Substitutions in a minibinder against a Polaromonas response regulator receiver

The starting design was a 65-residue minibinder of three helices, which lay against a largely helical face of a response regulator receiver from Polaromonas, mainly through its second and third helices.

Target sequence: MFMHLRIYLVEDNPIILEWLAEALEELTDTKVIGSSGSECEACRWLSTHQRSWDVVVVDLWLAQGNGLEVIKHLQPTLAQKVVVLTNYPTPQMRELCMSAGADAFFDKSTELDEFTTFVFEESANHQAWADIEKPLPPGELKAPPRSRKPGHAA

Starting design: VRELIEEIYRLLEEFGNEFLMRLFRFILRRIAGMSEERQARILRRHLRRLRRAYREMRRRRRRRR

Binder residues Leu12, Leu23, Phe24, Ile27, His46 and Leu50 surrounded target Trp19, while Phe19 and Leu20 lay against target Ile16. Arginines on the second helix paired with target Asp113, and others on the third with target Glu22 and Glu26. All structures and binding outcomes described here were predicted by computer, and none was measured. Each mutant was made from, and compared with, the best design so far, called the working design.

The first mutant had leucine in place of Phe24 and lysine in place of Arg64, and predicted affinity was about unchanged. Leucine packed against target Trp19 as phenylalanine had, suggesting that an aromatic ring was dispensable there. Neither residue at position 64 made steady contact with the target. The starting design was retained.

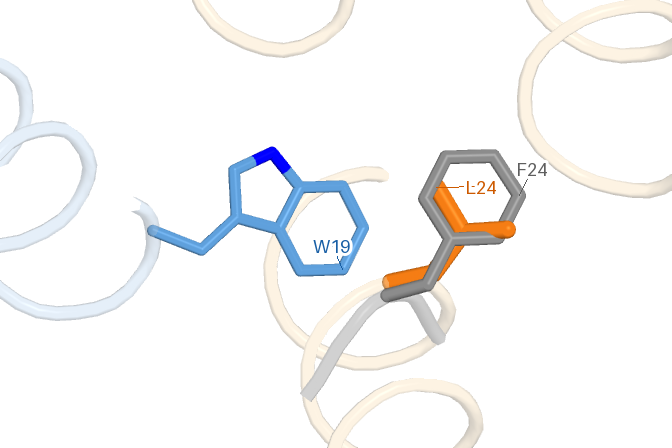
Leucine in place of Phe24 beside target Trp19, with the old side chain in gray, the new one in orange and target residues in blue. In every panel, a dashed line is a polar contact in that particular model; the discussion ignores those that don't recur across predictions.

With histidines in place of Arg49 and Arg52, predicted binding was stronger. Arg49 had formed a salt bridge with target Glu22, whereas His49 gave up that bridge and packed against both Glu18 and Glu22. Position 52 had no steady contact before or after. A compact ring may have suited this helical surface, although the substitutions were not tested separately. This mutant became the working design.

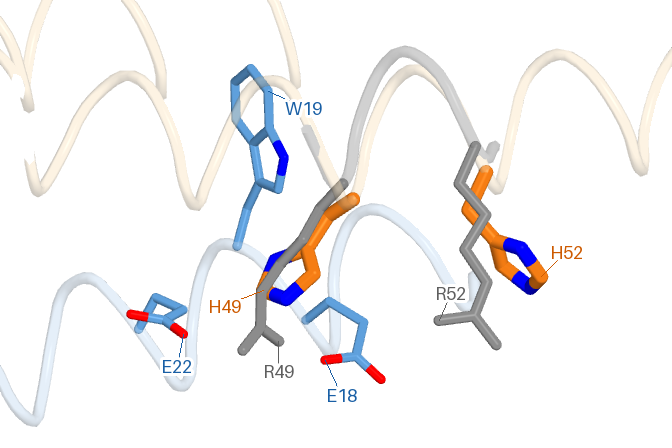
Histidines in place of Arg49 and Arg52, with target Glu18, Trp19 and Glu22.

Asparagine in place of Phe26 lowered predicted affinity. The phenyl ring had packed against target Leu27, Leu112, Asp113 and Thr116. Asparagine exchanged all of this for hydrogen bonds to Asp113 and Thr116, and binder Arg30 lost its salt bridge to Asp113. The new bonds apparently did not compensate for those losses.

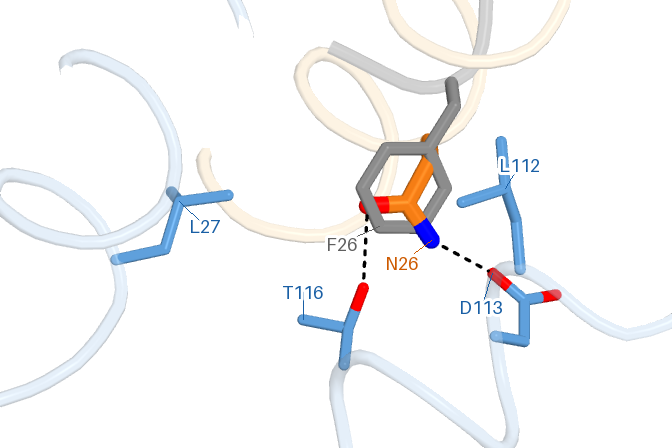
Asparagine in place of Phe26, with target Leu27, Leu112, Asp113 and Thr116.

A mutant with arginine in place of Asn17 and asparagine in place of Arg29 was far less likely to bind, by the model, which could not place it reliably on the target. Asn17, in a loop, had only grazed target Asn13 and Ile16, while Arg29 had paired with Asp113. Removing that charge was a plausible cause, but the loop substitution could also have been responsible.

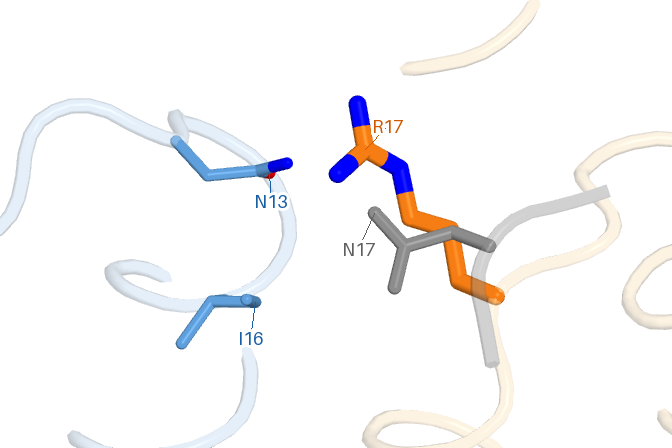
Arginine in place of Asn17, with target Asn13 and Ile16.

Phenylalanine in place of Leu20 made predicted binding much weaker and left no trustworthy model of the complex. Leucine had fitted among target Ile15, Ile16 and Trp19, a space that was probably too confined for a rigid ring.

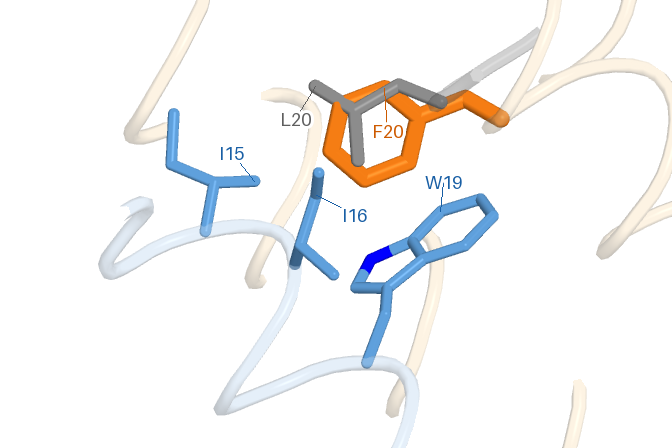
Phenylalanine in place of Leu20, with target Ile15, Ile16 and Trp19.

With tyrosine in place of Phe24, the design underperformed in silico. Both rings packed against target Trp19, so the contacts offered no explanation. Since leucine had been tolerated, the added hydroxyl may have been unwelcome in a nonpolar setting.

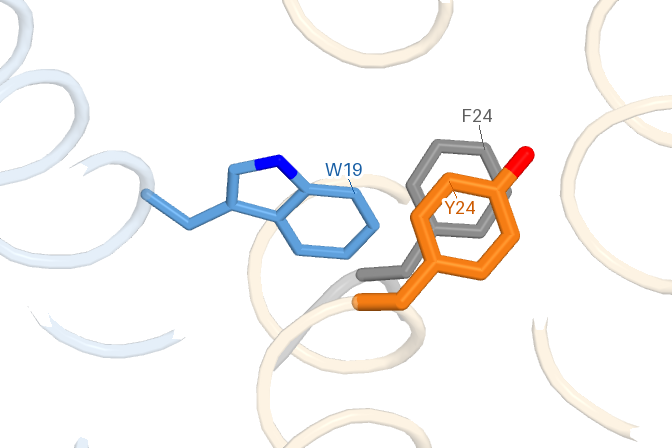
Tyrosine in place of Phe24, beside target Trp19.

Predicted affinity also fell with isoleucine in place of Leu20, although the side chain still touched target Ile15, Ile16 and Trp19. Isoleucine has the same volume as leucine but branches nearer the backbone. Taken with the phenylalanine mutant, this suggested that the site required a particular shape as well as hydrophobicity.

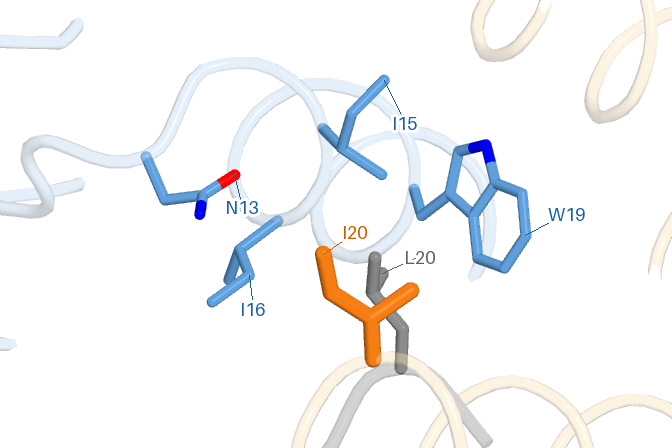
Isoleucine in place of Leu20, with target Asn13, Ile15, Ile16 and Trp19.

The next mutant carried histidine in place of Phe26 and lysine in place of Arg45, and its predicted affinity rose. His26 lost contact with target Leu27 but hydrogen-bonded to Asp113 and Thr116 while still packing against Leu112 and Asp113. It thus combined the polar bonds of asparagine with part of the packing of phenylalanine. Lys45 preserved the arginine's salt bridges to target Glu22 and Glu26 and also packed against Glu22, while binder Arg41 replaced Arg38 as a partner of Glu26. Either substitution could have contributed, and both were carried into the working design.

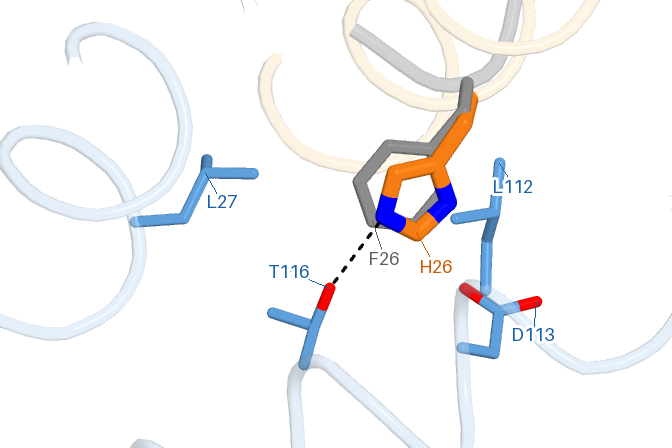
Histidine in place of Phe26, with target Leu27, Leu112, Asp113 and Thr116.

Lysine in place of Ile42 caused a large fall in predicted affinity. Isoleucine had packed against target Glu26, and lysine kept that contact while adding salt bridges to Glu22 and Glu26. However, binder Arg30 lost its contacts with target Asp113, Thr116 and Thr117. Another positive charge, beside glutamates already paired with Lys45, may have shifted the binder at the expense of its second helix.

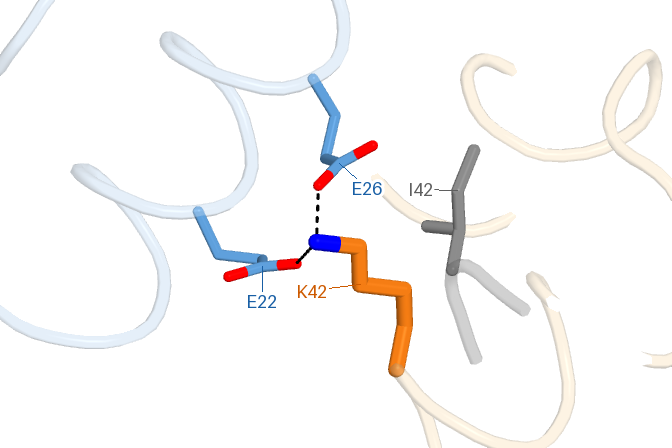
Lysine in place of Ile42, with target Glu22 and Glu26.

Alanine in place of Leu23, together with tyrosine in place of Ala53, gave far weaker predicted binding and no dependable docked structure. Leu23 had packed against target Trp19 and Leu20, and Ala53 against Ile15. The first substitution could have left a cavity and the second could have crowded the interface, but their effects could not be separated.

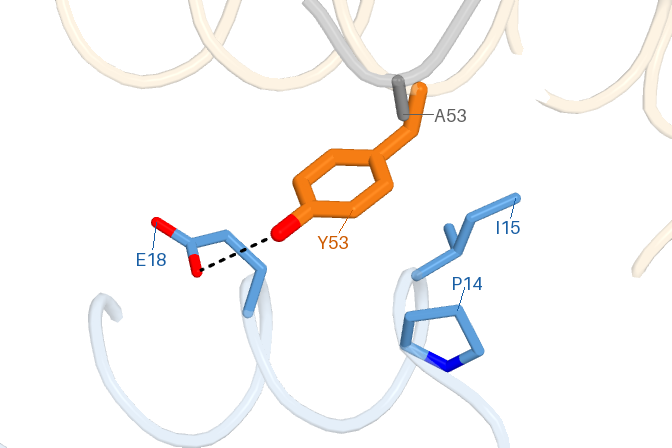
Tyrosine in place of Ala53, with target Pro14, Ile15 and Glu18.

Glutamine in place of Leu12 made the design much less likely to bind, by the model, and its position on the target became uncertain. Leu12 had reached from the first helix to target Trp19. A polar amide there probably disturbed the hydrophobic cluster around the indole, and perhaps the binder's own core.

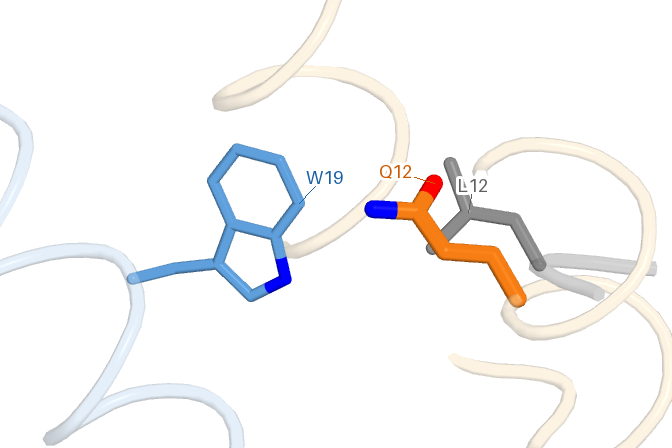
Glutamine in place of Leu12, beside target Trp19.

With histidine in place of Lys45, predicted affinity dropped sharply. Histidine packed against and hydrogen-bonded to target Glu22, but the salt bridges to Glu22 and Glu26 were gone. Arginine and lysine had each spanned both carboxylates, which a shorter and mostly neutral side chain seemed unable to do.

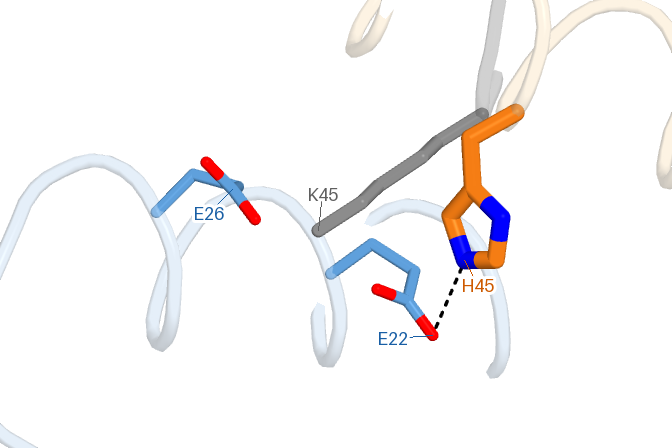
Histidine in place of Lys45, with target Glu22 and Glu26.

Valine in place of Asn17 and tyrosine in place of Phe19 together weakened predicted binding. Valine lost the asparagine's marginal contact with the target. Tyrosine retained the packing against target Ile16, Lys108 and Leu112 and added a hydrogen bond to the backbone of Lys108, so the contacts did not readily explain the result. One possibility was that valine suited the loop less well than asparagine, which often favors turns.

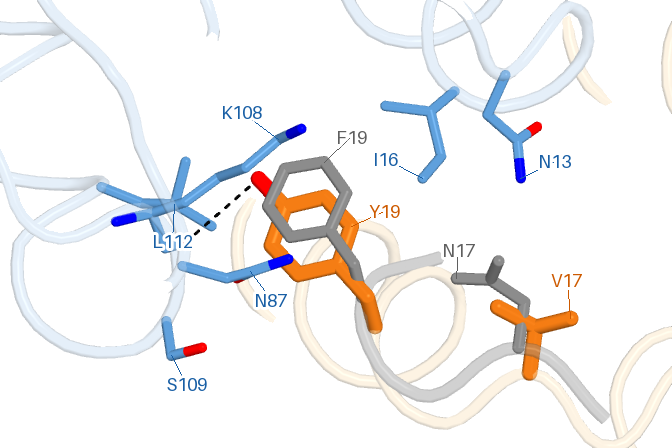
Tyrosine in place of Phe19 and valine in place of Asn17, with target residues including Asn13, Ile16, Lys108 and Leu112.

The mutant with glutamine in place of His46 and methionine in place of Ala53 underperformed in silico. His46 had packed against target Trp19, Glu22 and Ala23 and shared a hydrogen bond with Trp19 involving the backbone, whereas glutamine kept only the packing on Trp19. Methionine extended the reach of position 53 from target Ile15 to Glu18 and Trp19, and binder Arg41 lost its bridge to Glu26. Poorer packing at position 46 or excess bulk at 53 could each have accounted for the decline.

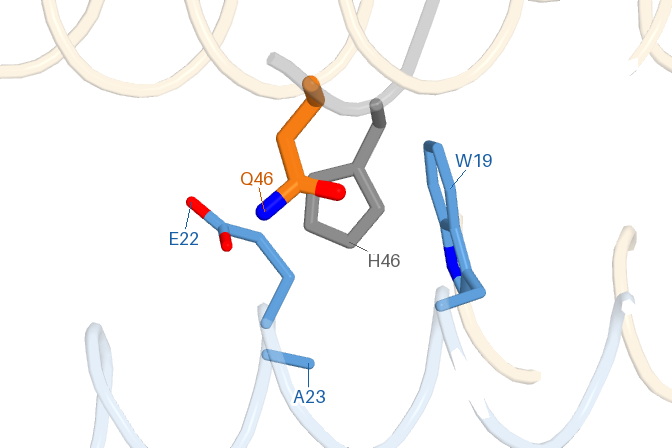
Glutamine in place of His46, with target Trp19, Glu22 and Ala23.

Predicted binding was much weaker with phenylalanine in place of Asn17 and leucine in place of Phe19. Phe17 only brushed target Ile15, and Leu19 kept contact with target Ile16 and Lys108 but no longer reached Leu112. The smaller side chain may have left that patch poorly covered. However, every mutant lacking Asn17 had fared worse in the predictions, always with a second substitution, so the loop remained an alternative explanation.

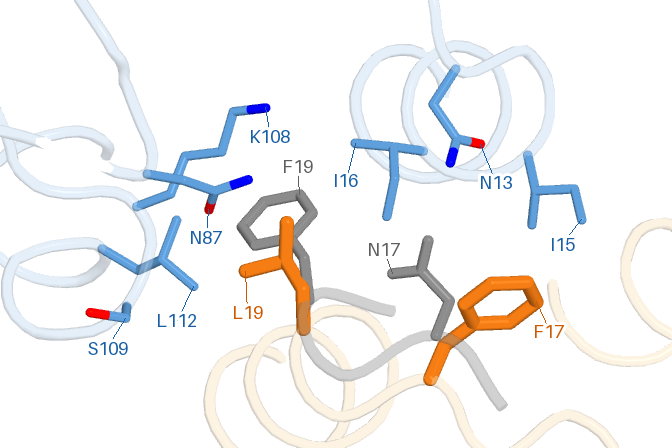
Leucine in place of Phe19 and phenylalanine in place of Asn17, with target residues including Ile15, Ile16, Lys108 and Leu112.

Leucine in place of Ile8 and glutamate in place of Ala53 left predicted affinity essentially level. Leu8 packed against target Trp19 as isoleucine had, while Glu53 lost the alanine's contact with Ile15 and found no steady partner. That contact therefore seemed dispensable, and the working design was kept.

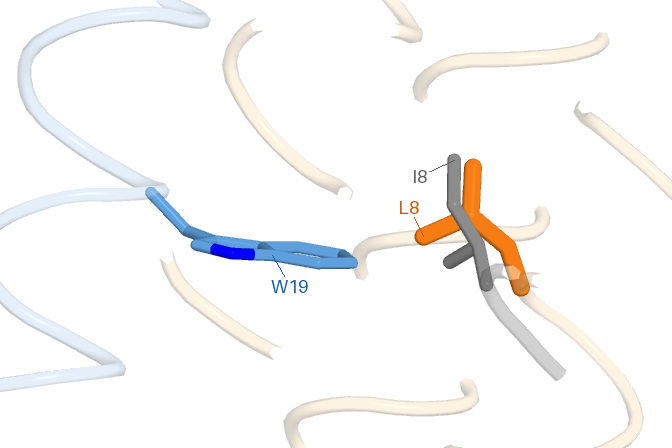
Leucine in place of Ile8, beside target Trp19.

With leucine in place of His46, predicted affinity rose substantially. Leucine kept the packing against target Trp19 and Glu22 and the backbone hydrogen bond with Trp19, but no longer touched Ala23. As it gained no new partner, the contacts alone did not explain the improvement. A nonpolar side chain probably cost less to bury beside the indole than histidine or glutamine. The substitution was adopted.

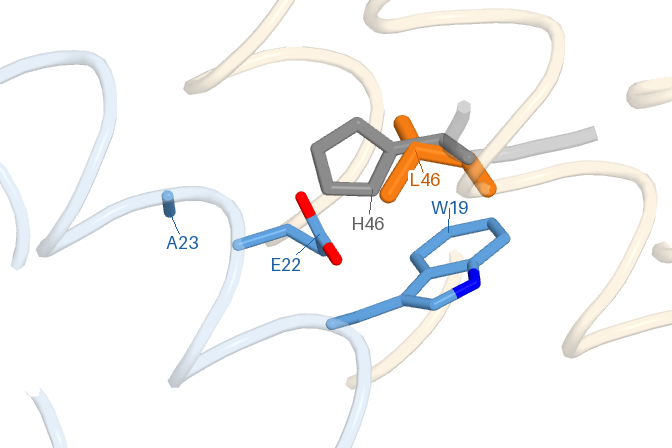
Leucine in place of His46, with target Trp19, Glu22 and Ala23.

This mutant was the best design overall. It differed from the starting design by His26, Lys45, Leu46, His49 and His52, had far stronger predicted binding, and formed a confidently modelled interface.

Final design: VRELIEEIYRLLEEFGNEFLMRLFRHILRRIAGMSEERQARILRKLLRHLRHAYREMRRRRRRRR

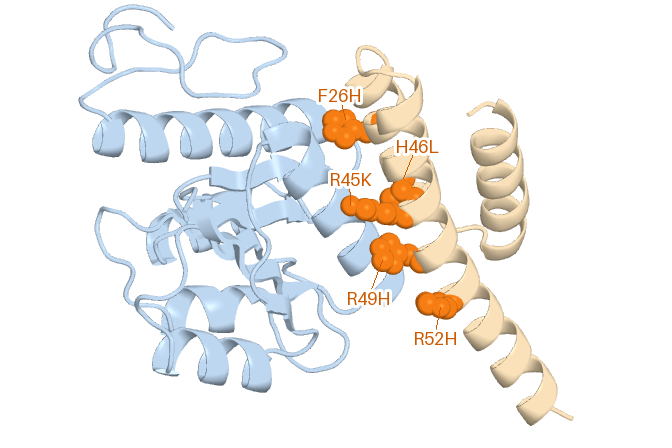
The final complex, with the target in pale blue, the binder in pale orange and side chains that differ from the starting design as orange spheres.

The predictions favored a closely fitted hydrophobic enclosure around target Trp19 and the neighboring Ile15 and Ile16. Single substitutions supported leucine at binder positions 12, 20 and 46, and phenylalanine over tyrosine at 24, with Leu23 and Leu50 also lining the enclosure. Target Glu22 and Glu26 were best met by a long, positively charged side chain at position 45, with isoleucine retained at 42. Paired substitutions gave less certain support for histidine at 49, for a ring able to both pack and hydrogen-bond at 26 beside target Asp113 and Thr116, and for keeping Asn17, Phe19, Leu23 and Arg29. The predictions disfavored polar groups around the tryptophan, changes of shape at position 20, an extra positive charge at 42, and hydrogen bonds gained at the cost of existing packing or salt bridges.